Design review of a minibinder against a Myxococcia dehydrogenase-domain protein

The target was a Myxococcia protein containing a glutamate/phenylalanine/leucine/valine/L-tryptophan dehydrogenase dimerisation domain, and the sequence used may be just one domain of it.

Target sequence: MFERMREHRVERAVLWRDQASGLEAILVIDDVTLGPAAGGVRTRAYPSVDAALADAARLAQAMTIKCALGGVDAGGGKCVVIDRPGLDRARAFAVLGERIAELGGLFRTAGDLGTTAADLAAMASRCRWVHAR

Starting binder, 68 residues: MTASEQLVRMLRERPGTWEAFADIALHVLEYARQLTPGDRQESLDALAERYPPRAVAVVRRSFDRAAA

Co-folded model of the target and the binder:
């Protein structure tokens, strides 16, 4: 794990697994200098966990730069959900909302990158830092 | 075109998708790794002409991590 984090320049990651829903997710927090991390939740089939980590890392880093140069008081973050057989999306995204809420506002999502309106609604039902609208 | 000028140009592009923006940001980080410390500072000085100090500080930190 730590060699992979070094390779992708990741200093902070949160891994979530939920047996009942099949949720497997990686959140990368790239930078919080300007404020809490902001970014989307992407849902994809990844060929490996390293590919999922790499995708989350590059997108979180891009969000850091975009917010800084766009005058937004937010840092960069990104969550990826690994789309796999047995994933119960309605249940998984409700659980993910609860896990993001437990971070106490460290990560905020406006939820348009790879996440459906139904997924966003499920997360927003459990977390006030998920902006479905 | 100097490496500093290329980096500033790449940072000013406003592509229509997150994937395109992420690719530009990764290319910027790749170029920053290949620059001398002096050229990186010149690029940050150019950014400081248009962006507030706190934004430039965030970009500097991203460059430093890429060069490590």
């Amino acid at each position: 794990m730590f060699e992979r984090m070094r390779e992708h320049r990741v200093e902070r990651a949160v891994l979530w697994r939920d047996q009942a829903s099949g949720l497997e997710a990686i959140l990368v927090i790239d930078d919080v200098t300007l404020g809490p991390a902001a970014g989307g939740v992407r849902t994809r089939a990844y060929p490996s966990v390293d590919a999922a980590l790499a995708d989350a890392a590059r997108l979180a880093q891009a969000m850091t730069i975009k917010c800084a140069l766009g005058g937004v008081d937010a840092g960069g973050g990104k969550c990826v959900v690994i789309d796999r057989p047995g994933l119960d999306r309605a249940r998984a995204f409700a659980v993910l909302g609860e896990r993001i809420a437990e971070l106490g506002g460290l990560f905020r999502t406006a939820g348009d990158l790879g996440t459906t309106a139904a997924d966003l609604a499920a997360m927003a039902s459990r977390c006030r830092w998920v902006h479905a609208r | 075109m100097t490496a500093s000028e290329q980096l500033v140009r790449m940072l000013r592009e406003r592509p229509g998708t997150w994937e395109a923006f992420a690719d530009i940001a990764l290319h910027v980080l790749e170029y920053a790794r290949q620059l001398t410390p002096g050229d990186r500072q010149e690029s940050l000085d150019a950014l400081a002409e248009r962006y507030p100090p706190r934004a430039v500080a965030v970009v500097r930190r991203s460059f430093d991590r890429a060069a490590a």

The site on the target combined a largely nonpolar helical stretch (A62, T64, I65, K66, A68, L69, G70) with strand residues D30 and D31 and loop residues R9, E11, T33 and L34. The binder met it mainly through helices 2 and 4. All structures and binding outcomes described here were computed, and none was measured.

1. A32P changed a binder loop alanine that had no stable contact with the target. The variant was far superior to the start by the score and became the working design. P32 only grazed target R9, but the binder shifted: its F21 gained target L69 and G70 and its I24 reached L69, while its L11 and L26 lost contacts. Binder R33 also moved away from the like charge of target R9. A stiffer loop may have favored this placement and eased the repulsion.

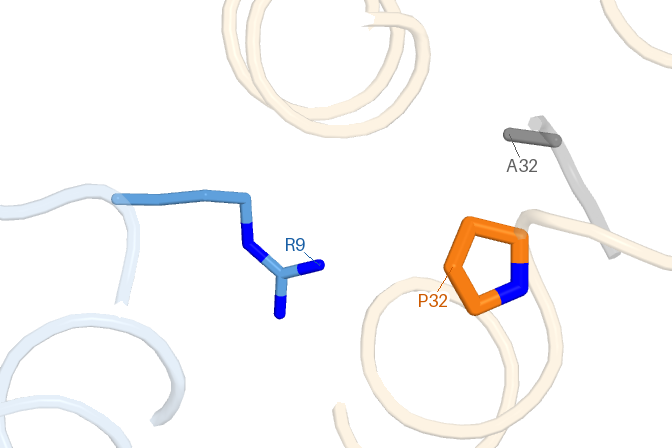
A32P is shown near target R9, with the old side chain gray, the new one orange and the target residue blue. The close-ups each come from a single predicted structure, whose polar contacts are dashed; the discussion ignores those that don't recur across predictions.

2. Y51S replaced a loop tyrosine that lay against target L69. By the score, this was far inferior to the working design. Serine made no lasting contact, and the binder moved, rearranging the contacts of helix 2. The ring probably covered the leucine in a way a short polar side chain could not.

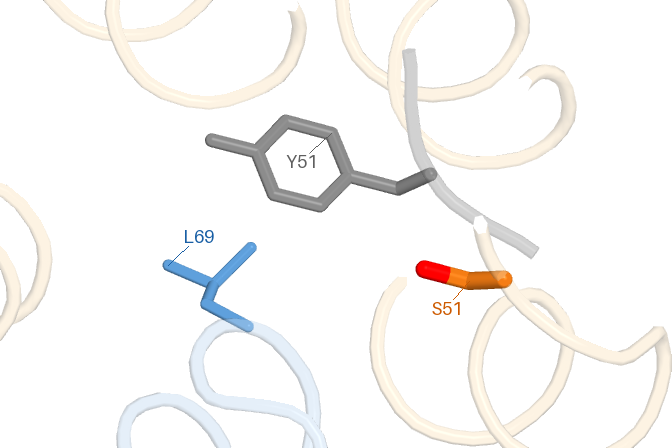
Y51S is shown beside target L69.

3. R61D reversed the charge of a helix 4 arginine that formed salt bridges with target E11 and D31. The result was far inferior by the score. No reliable binding arrangement was predicted, plausibly because an acid now faced two other acids.

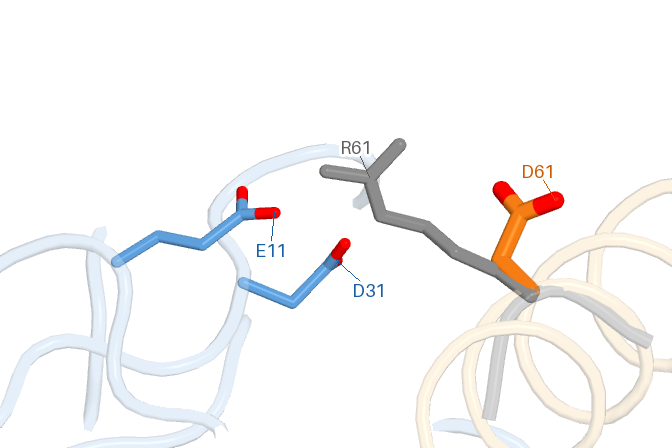
R61D is shown with target E11 and D31.

4. F21N/R33D altered a helix 2 phenylalanine resting on target K66, L69 and G70, and a loop arginine with no regular partner. The score was essentially unchanged, and neither edit was kept. N21 only brushed target L69, but the binder shifted and its W18 took up L69 and G70. One aromatic residue may have compensated for the other.

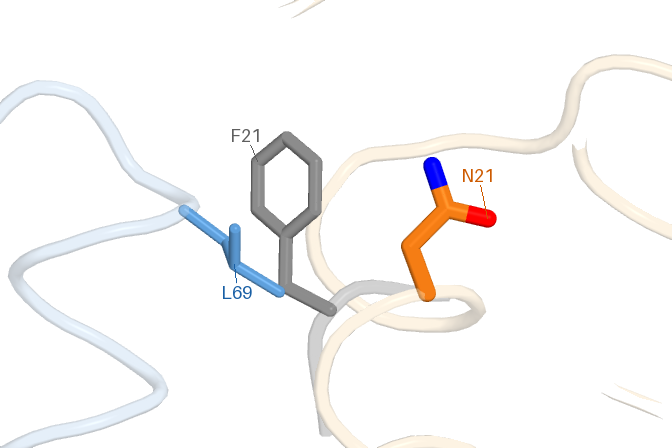
F21N is shown near target L69, with the old binder laid onto the new pose.

5. A20S/A46F replaced alanines in helices 2 and 3, neither in sustained contact with the target. This pair proved far superior by the score, and both edits entered the working design. The new residues also stayed off the target, yet the binder moved: its W18 replaced F21 on target L69 and G70, and its L26 met target A62. The benefit was presumably indirect and could not be assigned to either edit alone.

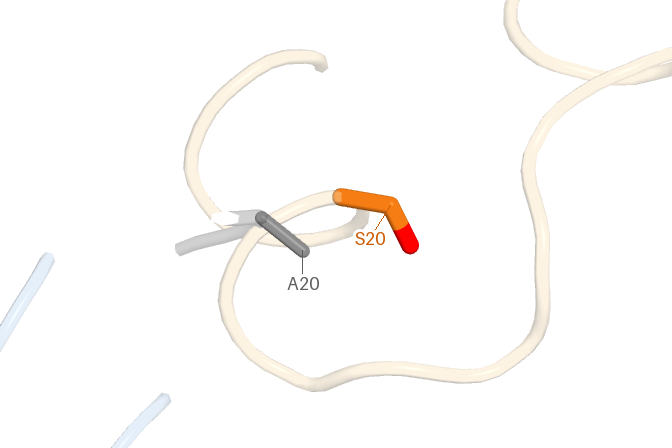
A20S is shown, with no target residue close enough to draw.

6. F21D/S43A changed the phenylalanine, by then only grazing target L69, and a helix 3 serine without a target partner. Superior by the score, the variant became the working design. D21 likewise only grazed L69. Binder A55 gained target A68, and binder Y51 lost a hydrogen bond to the L69 backbone. Removing an underused nonpolar ring or stabilizing helix 3 could have helped, but the edits were not tested separately.

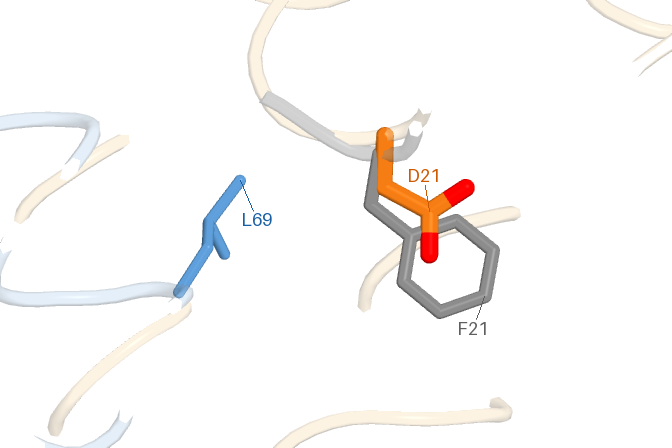
F21D is shown beside target L69.

7. L47S replaced a helix 3 leucine that leaned on target L69. It came out inferior by the score and was dropped. Serine lost the contact, which probably left the target leucine less well buried.

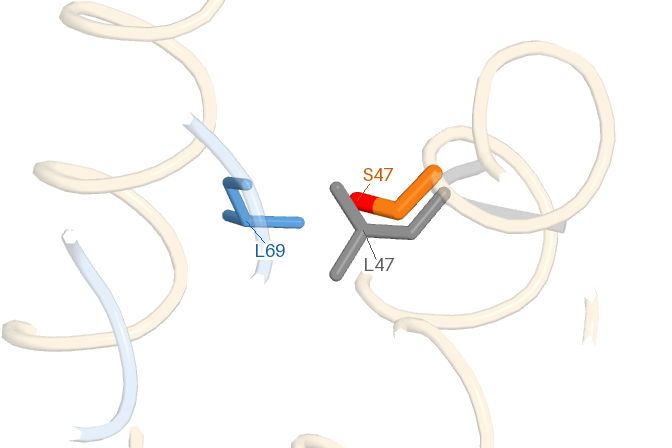
L47S is shown with target L69.

8. Y51F/R65S changed the tyrosine on target L69 and a helix 4 arginine. That arginine formed salt bridges with target E11 and D30, lay against E11, and hydrogen bonded to the backbone of target R9 and D30. The score placed the variant as far inferior, and no dependable complex emerged. Loss of the arginine's network seemed the likelier cause, although removal of the tyrosine hydroxyl was never tested alone.

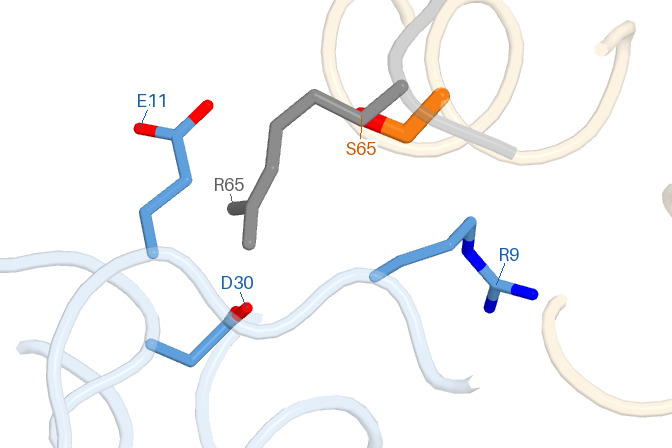
R65S is shown with target R9, E11 and D30.

9. A22M/L26F enlarged two helix 2 residues: A22 lightly touched target I65 and L69, and L26 sat against target A62 and I65. The pair was inferior by the score. Both new side chains reached target K66, F26 kept the leucine's partners, and binder W18 gained a hydrogen bond to the target L69 backbone. However, binder A25 left target I65, and binder R65 lost its hydrogen bond to target R9. The added bulk may have disturbed the fit elsewhere.

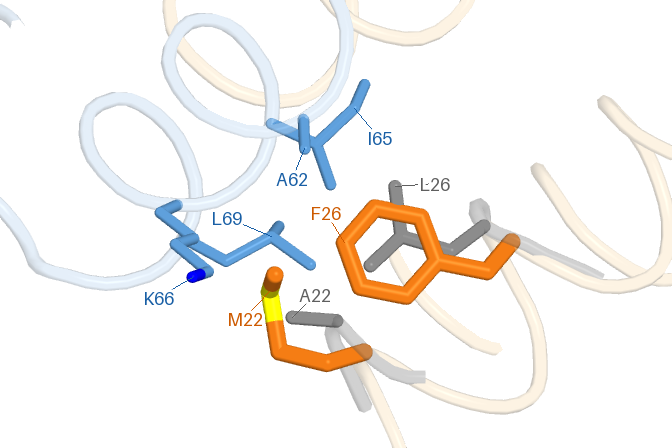
A22M and L26F are shown with target A62, I65, K66 and L69.

10. V58G/R65Y removed a helix 4 valine nestled against target T33, L34 and A68, and replaced the arginine that engaged target R9, E11 and D30. This variant was far inferior by the score. G58 held no contact, while Y65 lay against R9 and E11 and hydrogen bonded to E11, without the salt bridges. Binder R61 also lost its bridge to E11. Lost packing, lost charge and glycine's tendency to loosen helices could all have contributed.

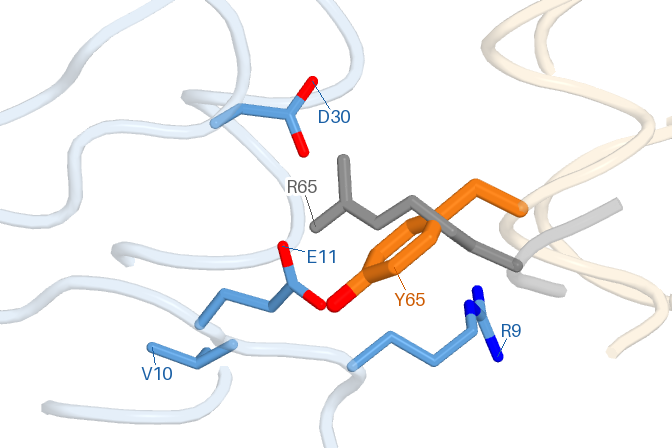
R65Y is shown with target R9, V10, E11 and D30.

11. R61P put proline in place of the arginine bridging target E11 and D31. By the score it was far inferior. Proline did not engage the target, and binder R54, V59 and R65 each lost a contact too. Besides removing the charge, it probably distorted helix 4.

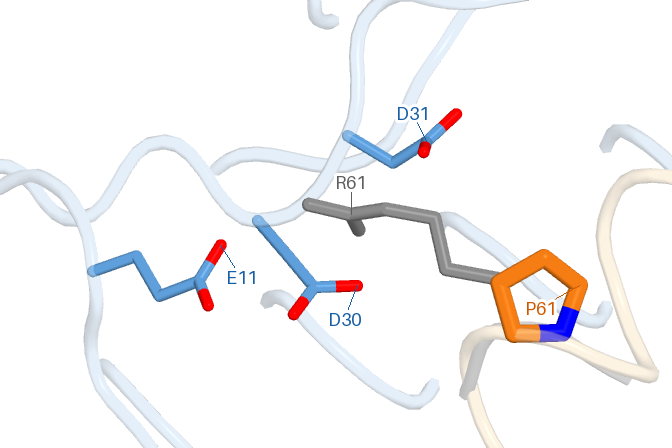
R61P is shown with target E11, D30 and D31.

12. A22V/R50H changed the alanine grazing target I65 and L69, and a helix 3 arginine with no persistent contact. The variant was about level with the working design by the score and was not adopted. V22 settled against target I65, K66 and L69, while H50 stayed off the target. Binder W18 and R61 gained hydrogen bonds, but W18, L47 and R54 each lost a packing contact, so gains and losses may have cancelled.

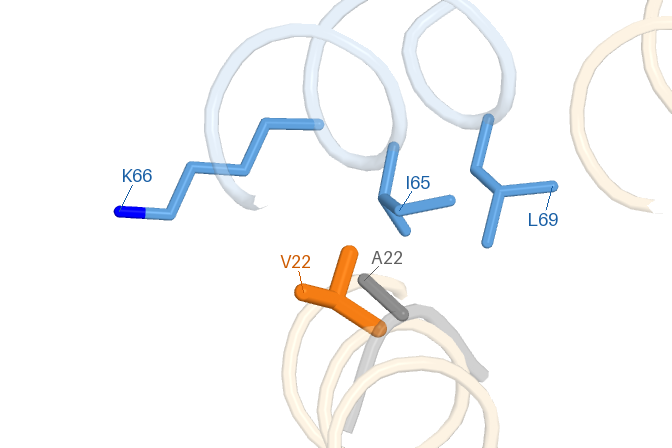
A22V is shown with target I65, K66 and L69.

13. P32K/R65E replaced the proline that brushed target R9 and reversed the charge of the arginine held by target R9, E11 and D30. The outcome was far inferior by the score. K32 found no stable partner, and E65 only skimmed R9. Glutamate was probably repelled by the target's acids, though losing the proline may have added to the cost.

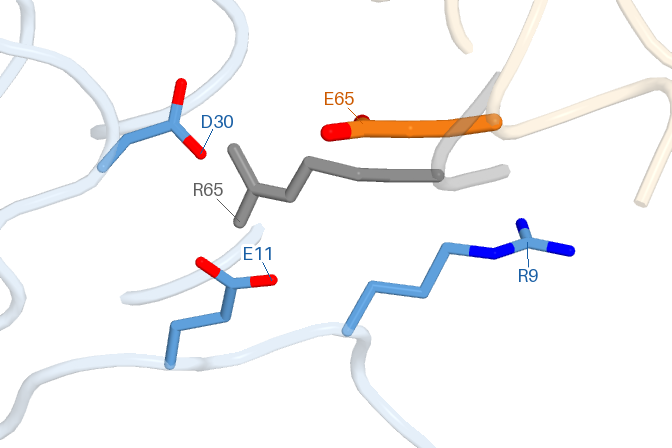
R65E is shown with target R9, E11 and D30.

14. D21Y put an aromatic ring where aspartate had just reached target L69. It was far inferior to the working design by the score. Y21 covered target K66, L69 and G70 and hydrogen bonded to the L69 backbone, and binder A22, I24 and A25 gained contacts. However, binder W18 lost L69 and G70, and binder L26 lost target A62. This largely undid the rearrangement in variant 5, suggesting that a ring here competed with W18 for the same surface.

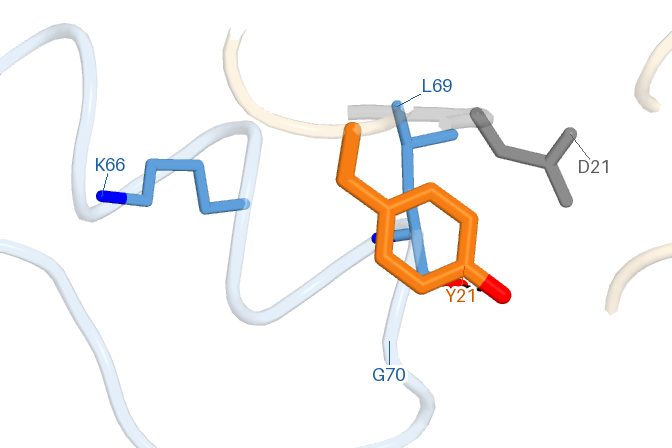
D21Y is shown with target K66, L69 and G70, with the old binder laid onto the new pose.

15. V58H exchanged the valine seated on target T33, L34 and A68 for histidine. The edit proved far inferior by the score. Histidine kept those partners and added a hydrogen bond to target D31, but binder R61 lost its bridge to target E11, and binder A25 and A55 lost their packing. The larger, more polar ring probably fitted this spot poorly.

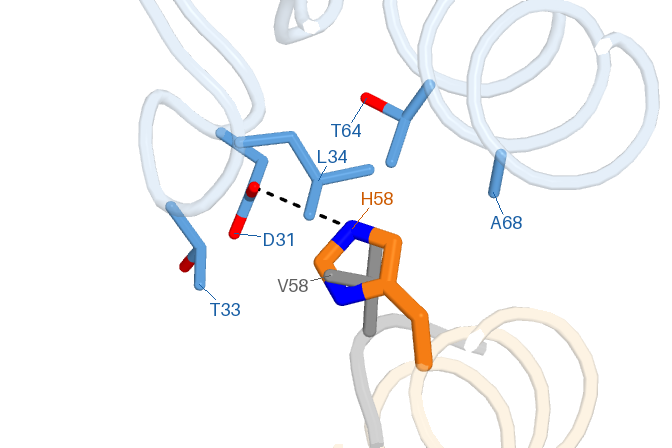
V58H is shown with target D31, T33, L34, T64 and A68.

16. D21T substituted threonine for the aspartate at the edge of target L69. The variant was inferior by the score. Threonine touched L69 just as lightly, so the contacts did not explain the difference. Aspartate's charge may have suited the vicinity of target K66, although no salt bridge appeared.

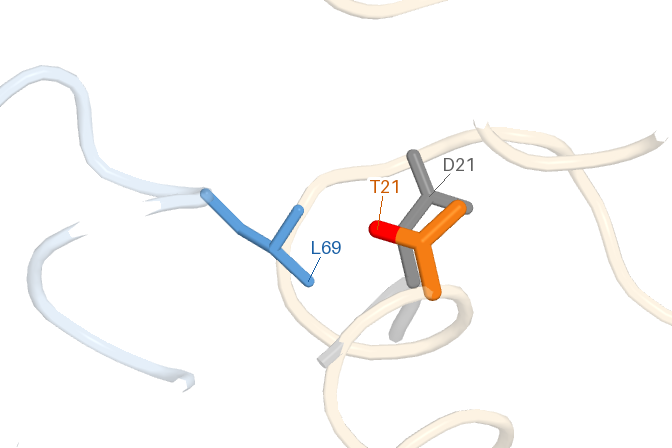
D21T is shown beside target L69.

The best design overall was variant 6, which carried A20S/F21D/A32P/S43A/A46F. It was far superior to the start by the score, and its interface was predicted with confidence.

Final binder: MTASEQLVRMLRERPGTWESDADIALHVLEYPRQLTPGDRQEALDFLAERYPPRAVAVVRRSFDRAAA

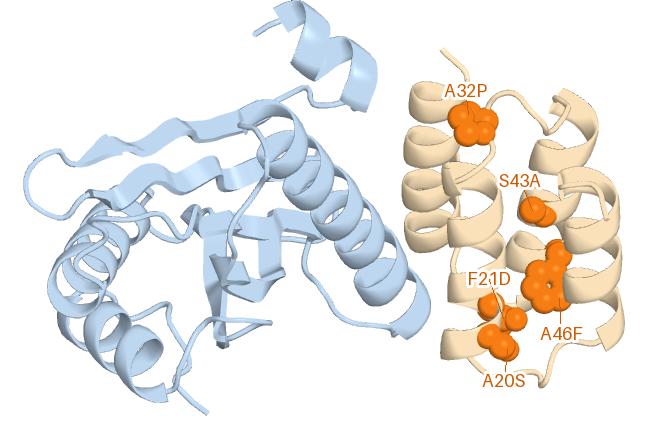
The final complex is shown with the target pale blue, the binder pale orange and the side chains that differ from the start as orange spheres.

Against this target, the predictions favored arginines at binder positions 61 and 65, facing target E11, D30 and D31. Every variant that replaced either was far inferior, although only R61 was changed alone. They also favored a compact nonpolar side chain, valine, at binder position 58 against target T33, L34 and A68.

Along the target helix, the predictions favored nonpolar cover: binder W18, L47, Y51 and V59 around target L69, and binder A25, L26 and L29 on target I65. Aspartate was preferred to tyrosine or threonine at binder position 21. None of the retained edits touched the target more than lightly, so P32 and the S20/F46 pair probably helped by positioning other residues. The predictions argued against acids facing the acidic patch, proline in helix 4, serine at binder positions 47 or 51, and bulky side chains that won new contacts by displacing established ones.